# Mutating a minibinder against a bacterial nucleotidyl transferase domain protein

Our target is a bacterial polymerase nucleotidyl transferase domain-containing protein, possibly just one domain of it.

Target sequence: MGTQELLNRIKASINTQDPDAEIYLYGSRARGDHNENSDWDILIITPKKKITFEYESDIRDPIYDLELDSGQVISVLVYSRSDWQKKSSISPLFMNVLKEGIRI

Starting binder: MDAMIIVREMKKGNLEYAKELLKQFVEVTKAMPKERAERLKEKFKNKLKEVGFLVEFDGDEVRIRRL

Co-folded model of the target and the binder:
Amino acid sequence: MGTQELLNRIKASINTQDPDAEIYLYGSRARGDHNENSDWDILIITPKKKITFEYESDIRDPIYDLELDSGQVISVLVYSRSDWQKKSSISPLFMNVLKEGIRI
Amino acid sequence: MDAMIIVREMKKGNLEYAKELLKQFVEVTKAMPKERAERLKEKFKNKLKEVGFLVEFDGDEVRIRRL
């Protein structure tokens, strides 16, 4: 499975559960300095105010299928937009996503 | 829990840790629709067989044997 096909499937899986989510690739795969064993680091920013256990499960459960089909590790972080805005101004994660993140 | 981390740990020979992670995965599948849970377990077994391990899921128990 190629890079663009995997990213398209990740986006489609997440958008099925949350059509309004912003989705970013970050980390070494976004920078281009990865190797074939590097994780796929995915950030989800949702307009939902509360991120429930059910929401996270609905996002994560189909991603298990993608991991096993692709042989790739897909690491997912989820923030509400409000929490992201509060933490992002002082967080190394925010700076990394700002510098190198790729919206997918 | 990232599913492919488990495969990676088994390939490294960290079988006790991988077994612990597989038990955690079994717990996660209890919250899934049954059809999805069974499909994921089958995909997992097939992936692990490709890397030289036979894994059996029996309720909460996980058994691992090297092929």

Every structure and effect we discuss is a computed prediction, and none has been checked by experiment.

## Variant 1: M4F

We begin with M4F in the binder's first helix, where methionine lies against target E67, L68, G71, Q72 and V73. The modelled interaction gets weaker than that of the starting design, which remains our baseline. The variant cannot be placed reliably on the target. Phenylalanine is hydrophobic too, but its rigid ring probably cannot follow this surface as a flexible methionine does.

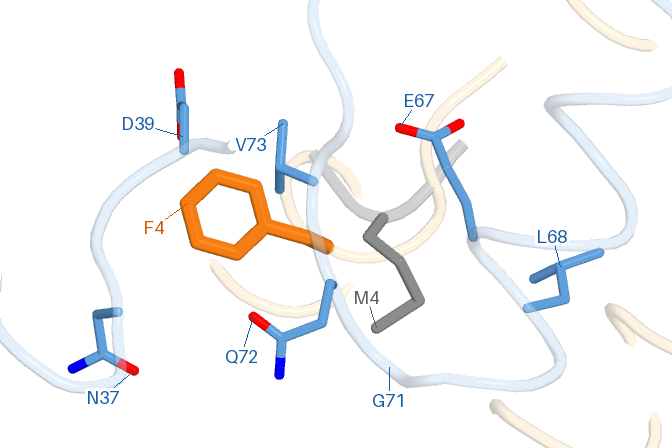
M4F laid onto the baseline pose near target E67, L68 and V73, with the old side chain gray, the new one orange and target residues blue. The close-ups each come from a single predicted structure, whose polar contacts are dashed; the text counts only contacts that most of the models share.

## Variant 2: A3V

Next door, A3V replaces a binder alanine that touches target Y64 and L68 and makes a backbone hydrogen bond to E67. The modelled interaction is essentially unchanged, so we keep the baseline. Valine preserves those contacts and also leans on E67. There seems to be room for it, without any clear gain.

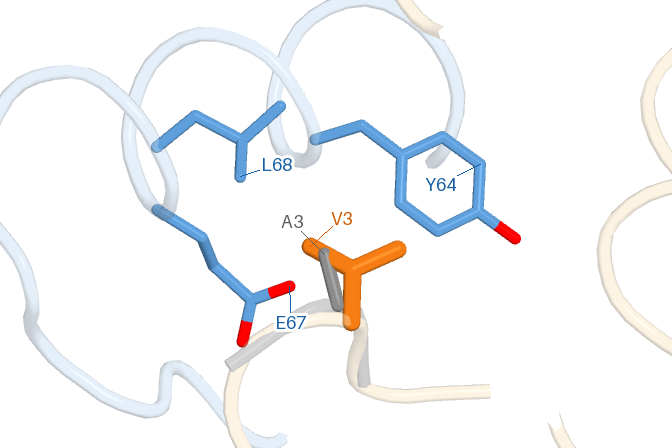
A3V with target Y64, E67 and L68.

## Variant 3: D2S

D2S changes the loop ahead of the binder's first helix. The aspartate forms a salt bridge with target R60 and touches V73, while sitting close to the negative charge of E67.

The modelled interaction gets much stronger, and this becomes the baseline. Serine gives up the R60 and V73 contacts but hydrogen-bonds to E67, and binder K47 now reaches target L68. Turning a repulsion into a hydrogen bond appears to be worth more than the salt bridge.

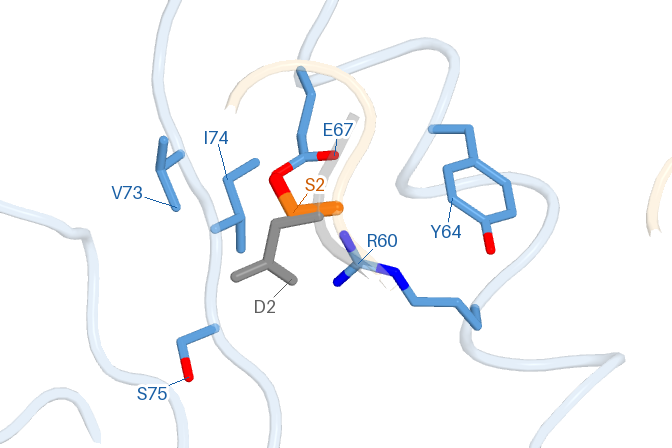
D2S with target R60, E67 and V73.

## Variant 4: A3G

A3G removes the methyl group of binder A3, which in this baseline touches target L68 while its backbone bonds to E67. We see a far weaker modelled interaction and keep alanine. The backbone bond survives, and binder M1 gains one to target Y64, but the L68 contact disappears. Glycine probably both leaves a gap and loosens the start of the helix.

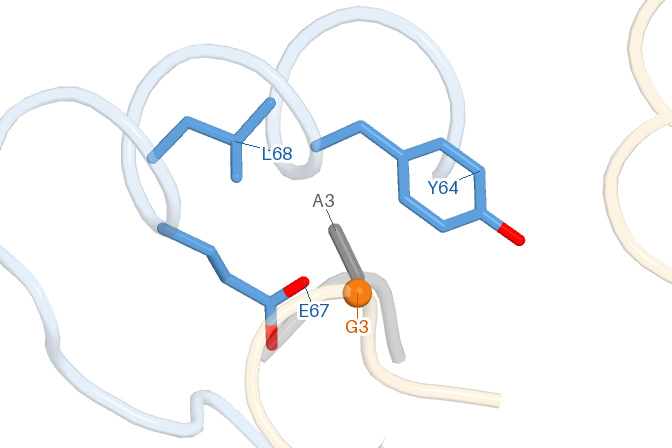
A3G with target Y64, E67 and L68.

## Variant 5: A3V

Now we try A3V with serine at position 2, replacing the same alanine that meets target L68 and E67. This time the modelled interaction strengthens, and valine joins the baseline.

Valine keeps the backbone bond and rests against target Y64, E67 and L68, although binder F25 loses touch with Y64. Alanine no longer reached Y64 after D2S, so the larger side chain may now have space to fill. A mutation's value can depend on its neighbours.

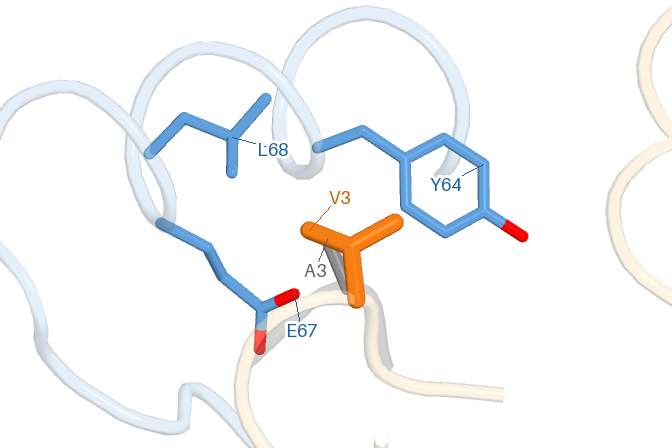
A3V beside target Y64, E67 and L68.

## Variant 6: R8L, R36M, F44Y, K47Y

Here we combine R8L, R36M, F44Y and K47Y. Binder R8 forms a salt bridge with target D39 and a hydrogen bond to the N37 backbone. In the binder's third helix, R36 grazes target D61 and P62, while F44 and K47 touch L68.

The modelled interaction weakens sharply, and the baseline stands. No dependable binding arrangement emerges. Stripping positive charges from a binder that faces an acidic surface is a plausible cause, but we cannot single out one mutation.

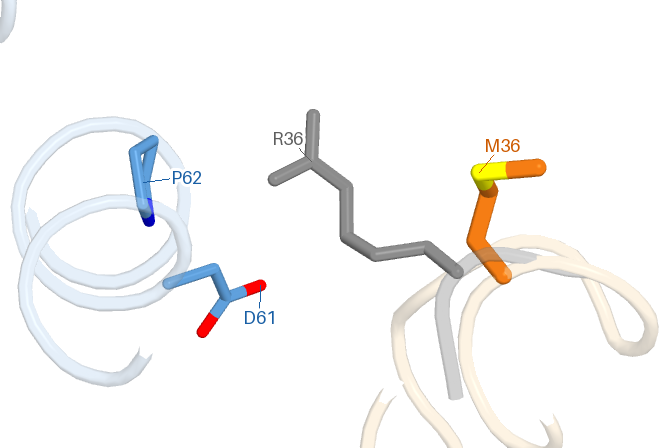
R36M laid onto the baseline pose near target D61 and P62.

## Variant 7: I5T, L22M, F44L, K47R

The next set is I5T, L22M, F44L and K47R. Binder I5 touches target V73, L22 has no lasting target contact, and F44 and K47 both lie against L68. Together they make the modelled interaction stronger, and all four enter the baseline.

R47 keeps the L68 contact and hydrogen-bonds to the backbone of target L68 and D69. L44 still covers L68, T5 only brushes V73, and M22 makes no steady contact. Binder F25 regains target Y64, and R36 settles against D61. Arginine suits the backbone carbonyls at the end of a helix, which is an appealing explanation, but the credit belongs to the set.

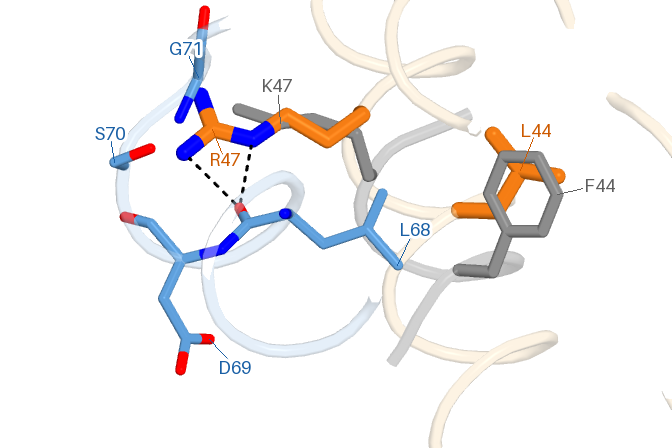
K47R and F44L with target L68, D69, S70 and G71.

## Variant 8: M4R, Q24R, E27R, L40F

Now consider M4R, Q24R, E27R and L40F. Binder M4 covers the target patch from E67 to V73, and L40 lies on Y64 and D65. Q24 and E27, in the binder's second helix, make no regular contact.

The result is a much weaker modelled interaction, with no trustworthy placement, so we keep the baseline. Extra positive charge is evidently not enough. Disturbed packing at position 4 or 40 may be responsible.

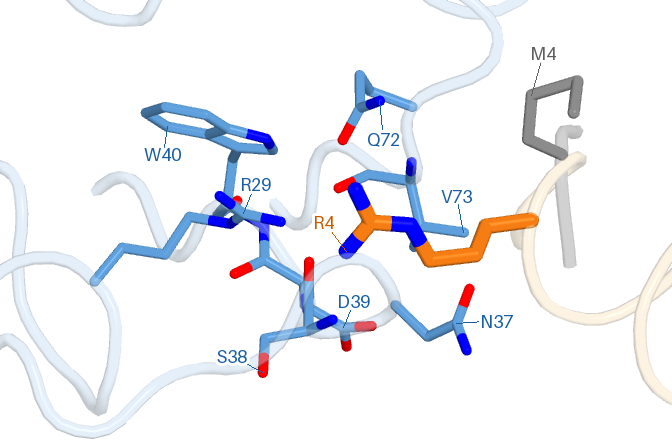
M4R laid onto the baseline pose near target D39, Q72 and V73.

## Variant 9: R47D

R47D reverses the charge of the binder arginine that touches target L68 and bonds to the L68 and D69 backbone. The modelled interaction becomes far weaker, and arginine stays. The variant has no reliable pose. Aspartate is short, cannot donate those hydrogen bonds, and would probably be repelled by target D69.

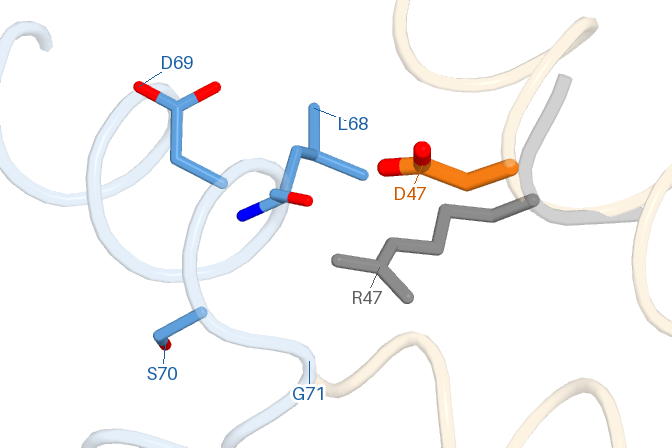
R47D laid onto the baseline pose near target L68 and D69.

## Variant 10: F25Y, L40M, K43R, R47Y

This variant carries F25Y, L40M, K43R and R47Y. Binder F25 touches target Y64, and L40 touches Y64 and D65. K43 forms salt bridges with D65 and D69 and lies along L68, while R47 holds the L68 and D69 backbone.

The modelled interaction loses a great deal of strength, leaving the baseline as it is. The binder's position becomes uncertain. R47Y is the least conservative change and a natural suspect, though it is not isolated here.

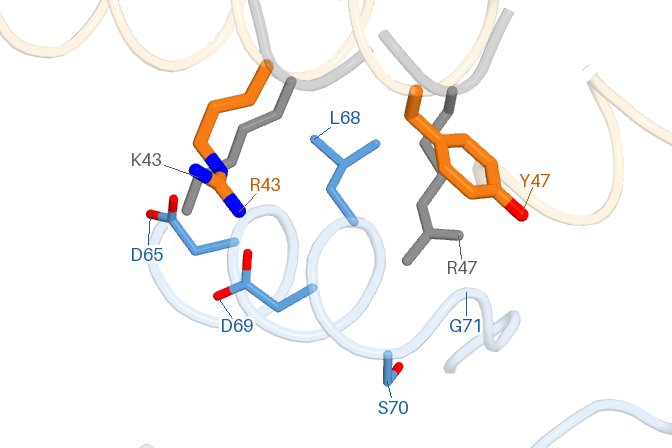
K43R and R47Y laid onto the baseline pose near target D65, L68 and D69.

## Variant 11: M4E

With M4E we return to the binder methionine that spans target E67, L68, G71, Q72 and V73. Glutamate makes the modelled interaction much weaker and is not kept. No convincing complex is predicted. Although similar in length, glutamate would put a negative charge against hydrophobic side chains and near E67. Along with M4F, this suggests that both shape and chemistry matter here.

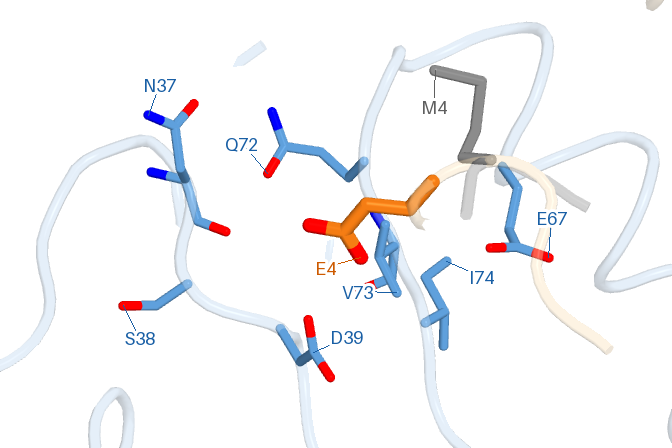
M4E laid onto the baseline pose near target D39, E67 and V73.

## Variant 12: R39Q

R39Q neutralizes an arginine in the binder's third helix that forms a salt bridge with target D65. The modelled interaction holds about level, and the baseline keeps R39.

Glutamine has no steady contact, but binder R36 takes over the D65 salt bridge and bonds to the backbone of target D61. Meanwhile, binder M32 and R36 lose their packing against D61, and L40 against D65. A neighbouring arginine apparently can stand in for R39.

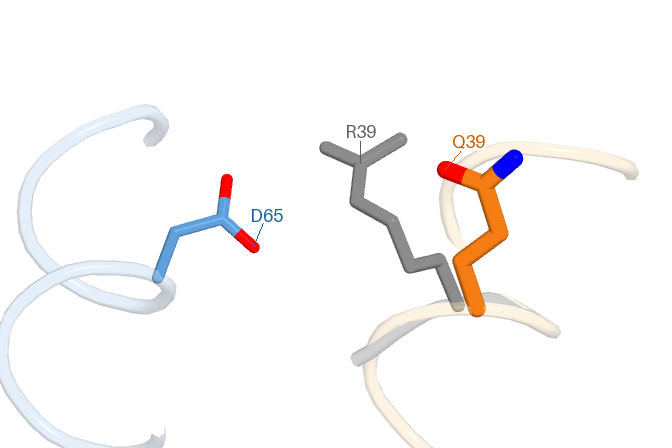
R39Q with target D65.

## Variant 13: T5E, M32L, R36Q, L40G

Next come T5E, M32L, R36Q and L40G. Binder T5 skims target V73, M32 touches D61 and Y64, R36 touches D61, and L40 sits on Y64 and D65.

We get a far weaker modelled interaction and retain the baseline. The variant finds no well-defined place on the target. Glycine could hollow out the interface and destabilize the third helix, and the charge shifts negative, but we cannot separate these effects.

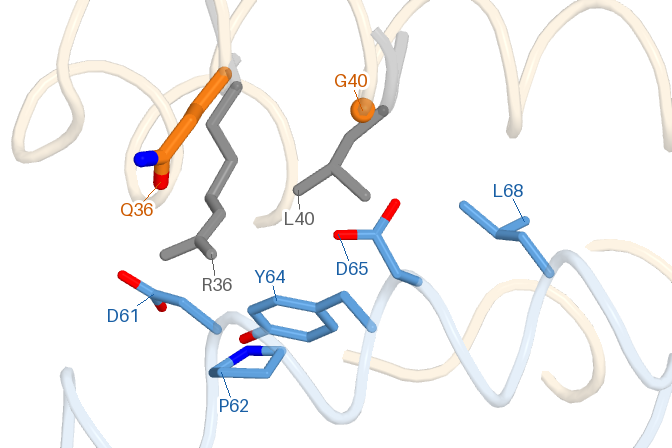
L40G and R36Q laid onto the baseline pose near target D61, Y64 and D65.

## Variant 14: M4H, T5P, R8Y, L40Y

Here the mutations are M4H, T5P, R8Y and L40Y. Binder M4 covers its patch around target G71, and T5 lightly meets V73. R8 bonds to N37 and D39 and now also touches V73, while L40 lies on Y64 and D65.

The modelled interaction weakens greatly, and we carry none forward. With no reliable pose, we can only list candidates: proline may disturb the first helix, a salt bridge is removed, and rings replace flexible side chains.

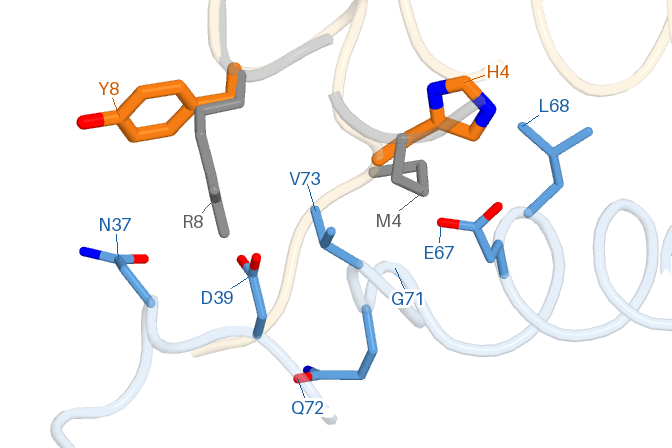
M4H and R8Y laid onto the baseline pose near target N37, D39, E67 and V73.

## Variant 15: V3L, M4K, F25H, K43R

Now take V3L, M4K, F25H and K43R. Binder V3 and M4 sit against target E67 and L68, with V3 also reaching Y64 and M4 extending to V73. F25 touches Y64, and K43 pairs with D65 and D69. The modelled interaction is weaker, so the baseline stays.

The binder adopts a different pose. L3 moves to target D61 and Y64, with a backbone bond to D65, and K4 only grazes D58. H25 hydrogen-bonds to Y64 and touches L68, while R43 pairs with E67 and bonds to the I74 backbone. These new bonds apparently do not repay the loss of the original arrangement.

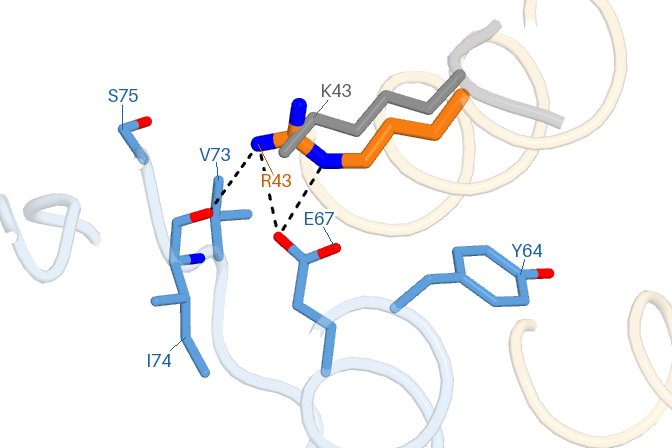
K43R near target Y64, E67 and I74, with the old binder laid onto the new pose.

## Variant 16: L40W

L40W enlarges the binder leucine that rests on target Y64 and D65. The modelled interaction ends up much weaker, and leucine remains.

Tryptophan itself touches target D61, Y64, D65 and L68 and hydrogen-bonds to D65, and binder M1 gains a backbone bond to Y64. But binder V28 and M32 both lose Y64, and M32 also loses D61. The large ring probably wedges its neighbours away, so one residue gains contacts at the expense of the whole interface.

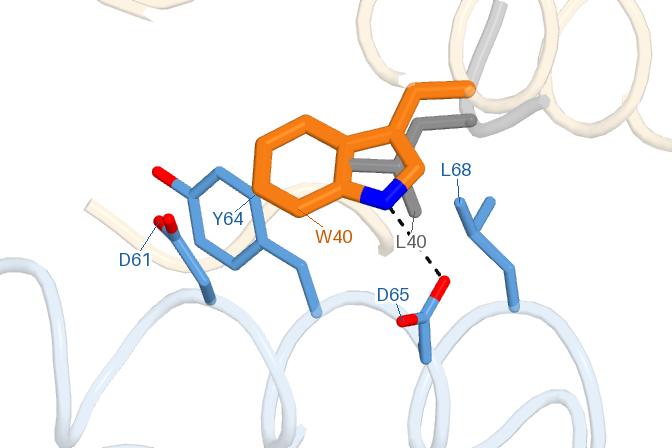
L40W with target D61, Y64, D65 and L68.

## Variant 17: R8Y

R8Y, on its own, replaces the binder arginine that pairs with target D39, bonds to the N37 backbone and touches V73. Strength drops steeply in the modelled interaction, and we keep R8. The variant cannot be positioned with confidence. Tyrosine cannot form the salt bridge, which suggests that this charged anchor matters, as the earlier combinations lacking R8 also hint.

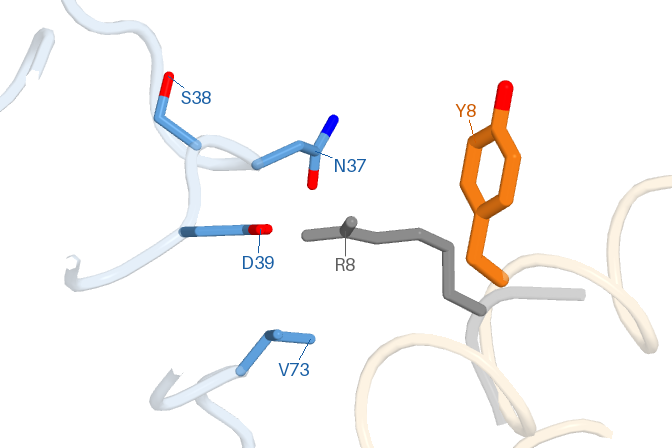
R8Y laid onto the baseline pose near target N37, D39 and V73.

## Variant 18: A31L

A31L enlarges an alanine in the binder's second helix that touches target F53. It makes no appreciable difference to the modelled interaction, and the baseline keeps alanine. Leucine touches F53 too and finds no new partner, so the extra bulk seems merely tolerated.

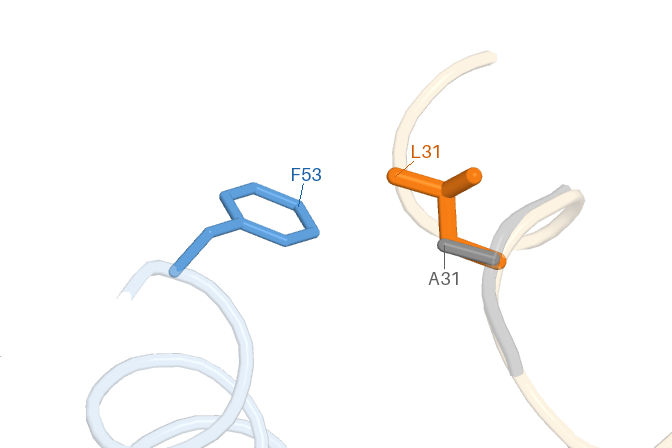
A31L with target F53.

## Variant 19: M32D

M32D changes the loop between the binder's second and third helices, where methionine lies against target D61 and Y64. The modelled interaction is far weaker, and methionine stays.

Aspartate loses that packing and sits near the like charge of D61. Binder M4 gains a backbone bond to target E67, and V28 gains packing and a backbone bond with R60, but these evidently fall short. The likely cause mirrors D2S, where removing an acid beside a target acid helped.

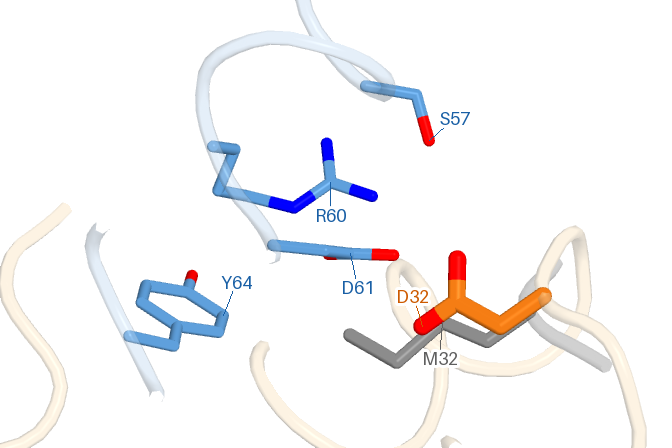
M32D with target R60, D61 and Y64.

## What this target wants from a binder

The best design is variant 7, carrying D2S, A3V, I5T, L22M, F44L and K47R. Its modelled interaction is much stronger than at the start, and its interface is confidently predicted.

Final binder: MSVMTIVREMKKGNLEYAKELMKQFVEVTKAMPKERAERLKEKLKNRLKEVGFLVEFDGDEVRIRRL

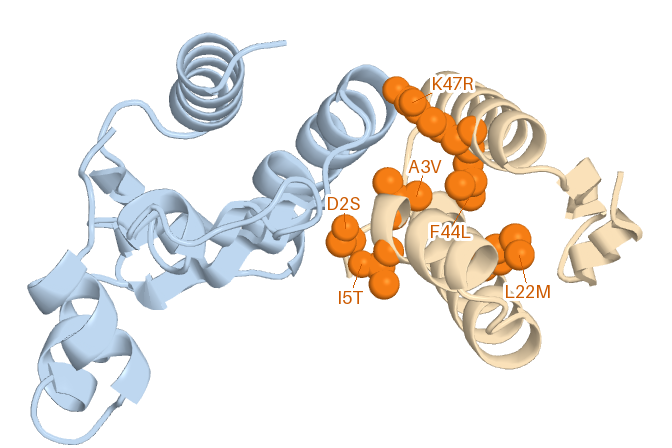
The final complex, with the target pale blue, the binder pale orange and side chains that differ from the start shown as orange spheres.

The predictions favor close hydrophobic packing around target Y64 and L68. On the binder, that means valine at 3, flexible methionines at 4 and 32, and leucine at 40, supported by F25, V28 and L44.

Around that core, they favor partners for the target's acids and exposed backbone: a neutral hydrogen-bonding serine at binder position 2 for E67, arginine at 8 for D39 and N37, and arginine at 47 for the L68 and D69 backbone. Binder K43 pairs with target D65 and D69, though it is never mutated alone. Positions 31 and 39 look more forgiving.

The predictions argue against acidic side chains at binder positions 2, 4, 32 and 47, glycine at 3, and bulky rings at 4, 8 and 40. They favor side chains that fit their patch and leave their neighbours' contacts intact.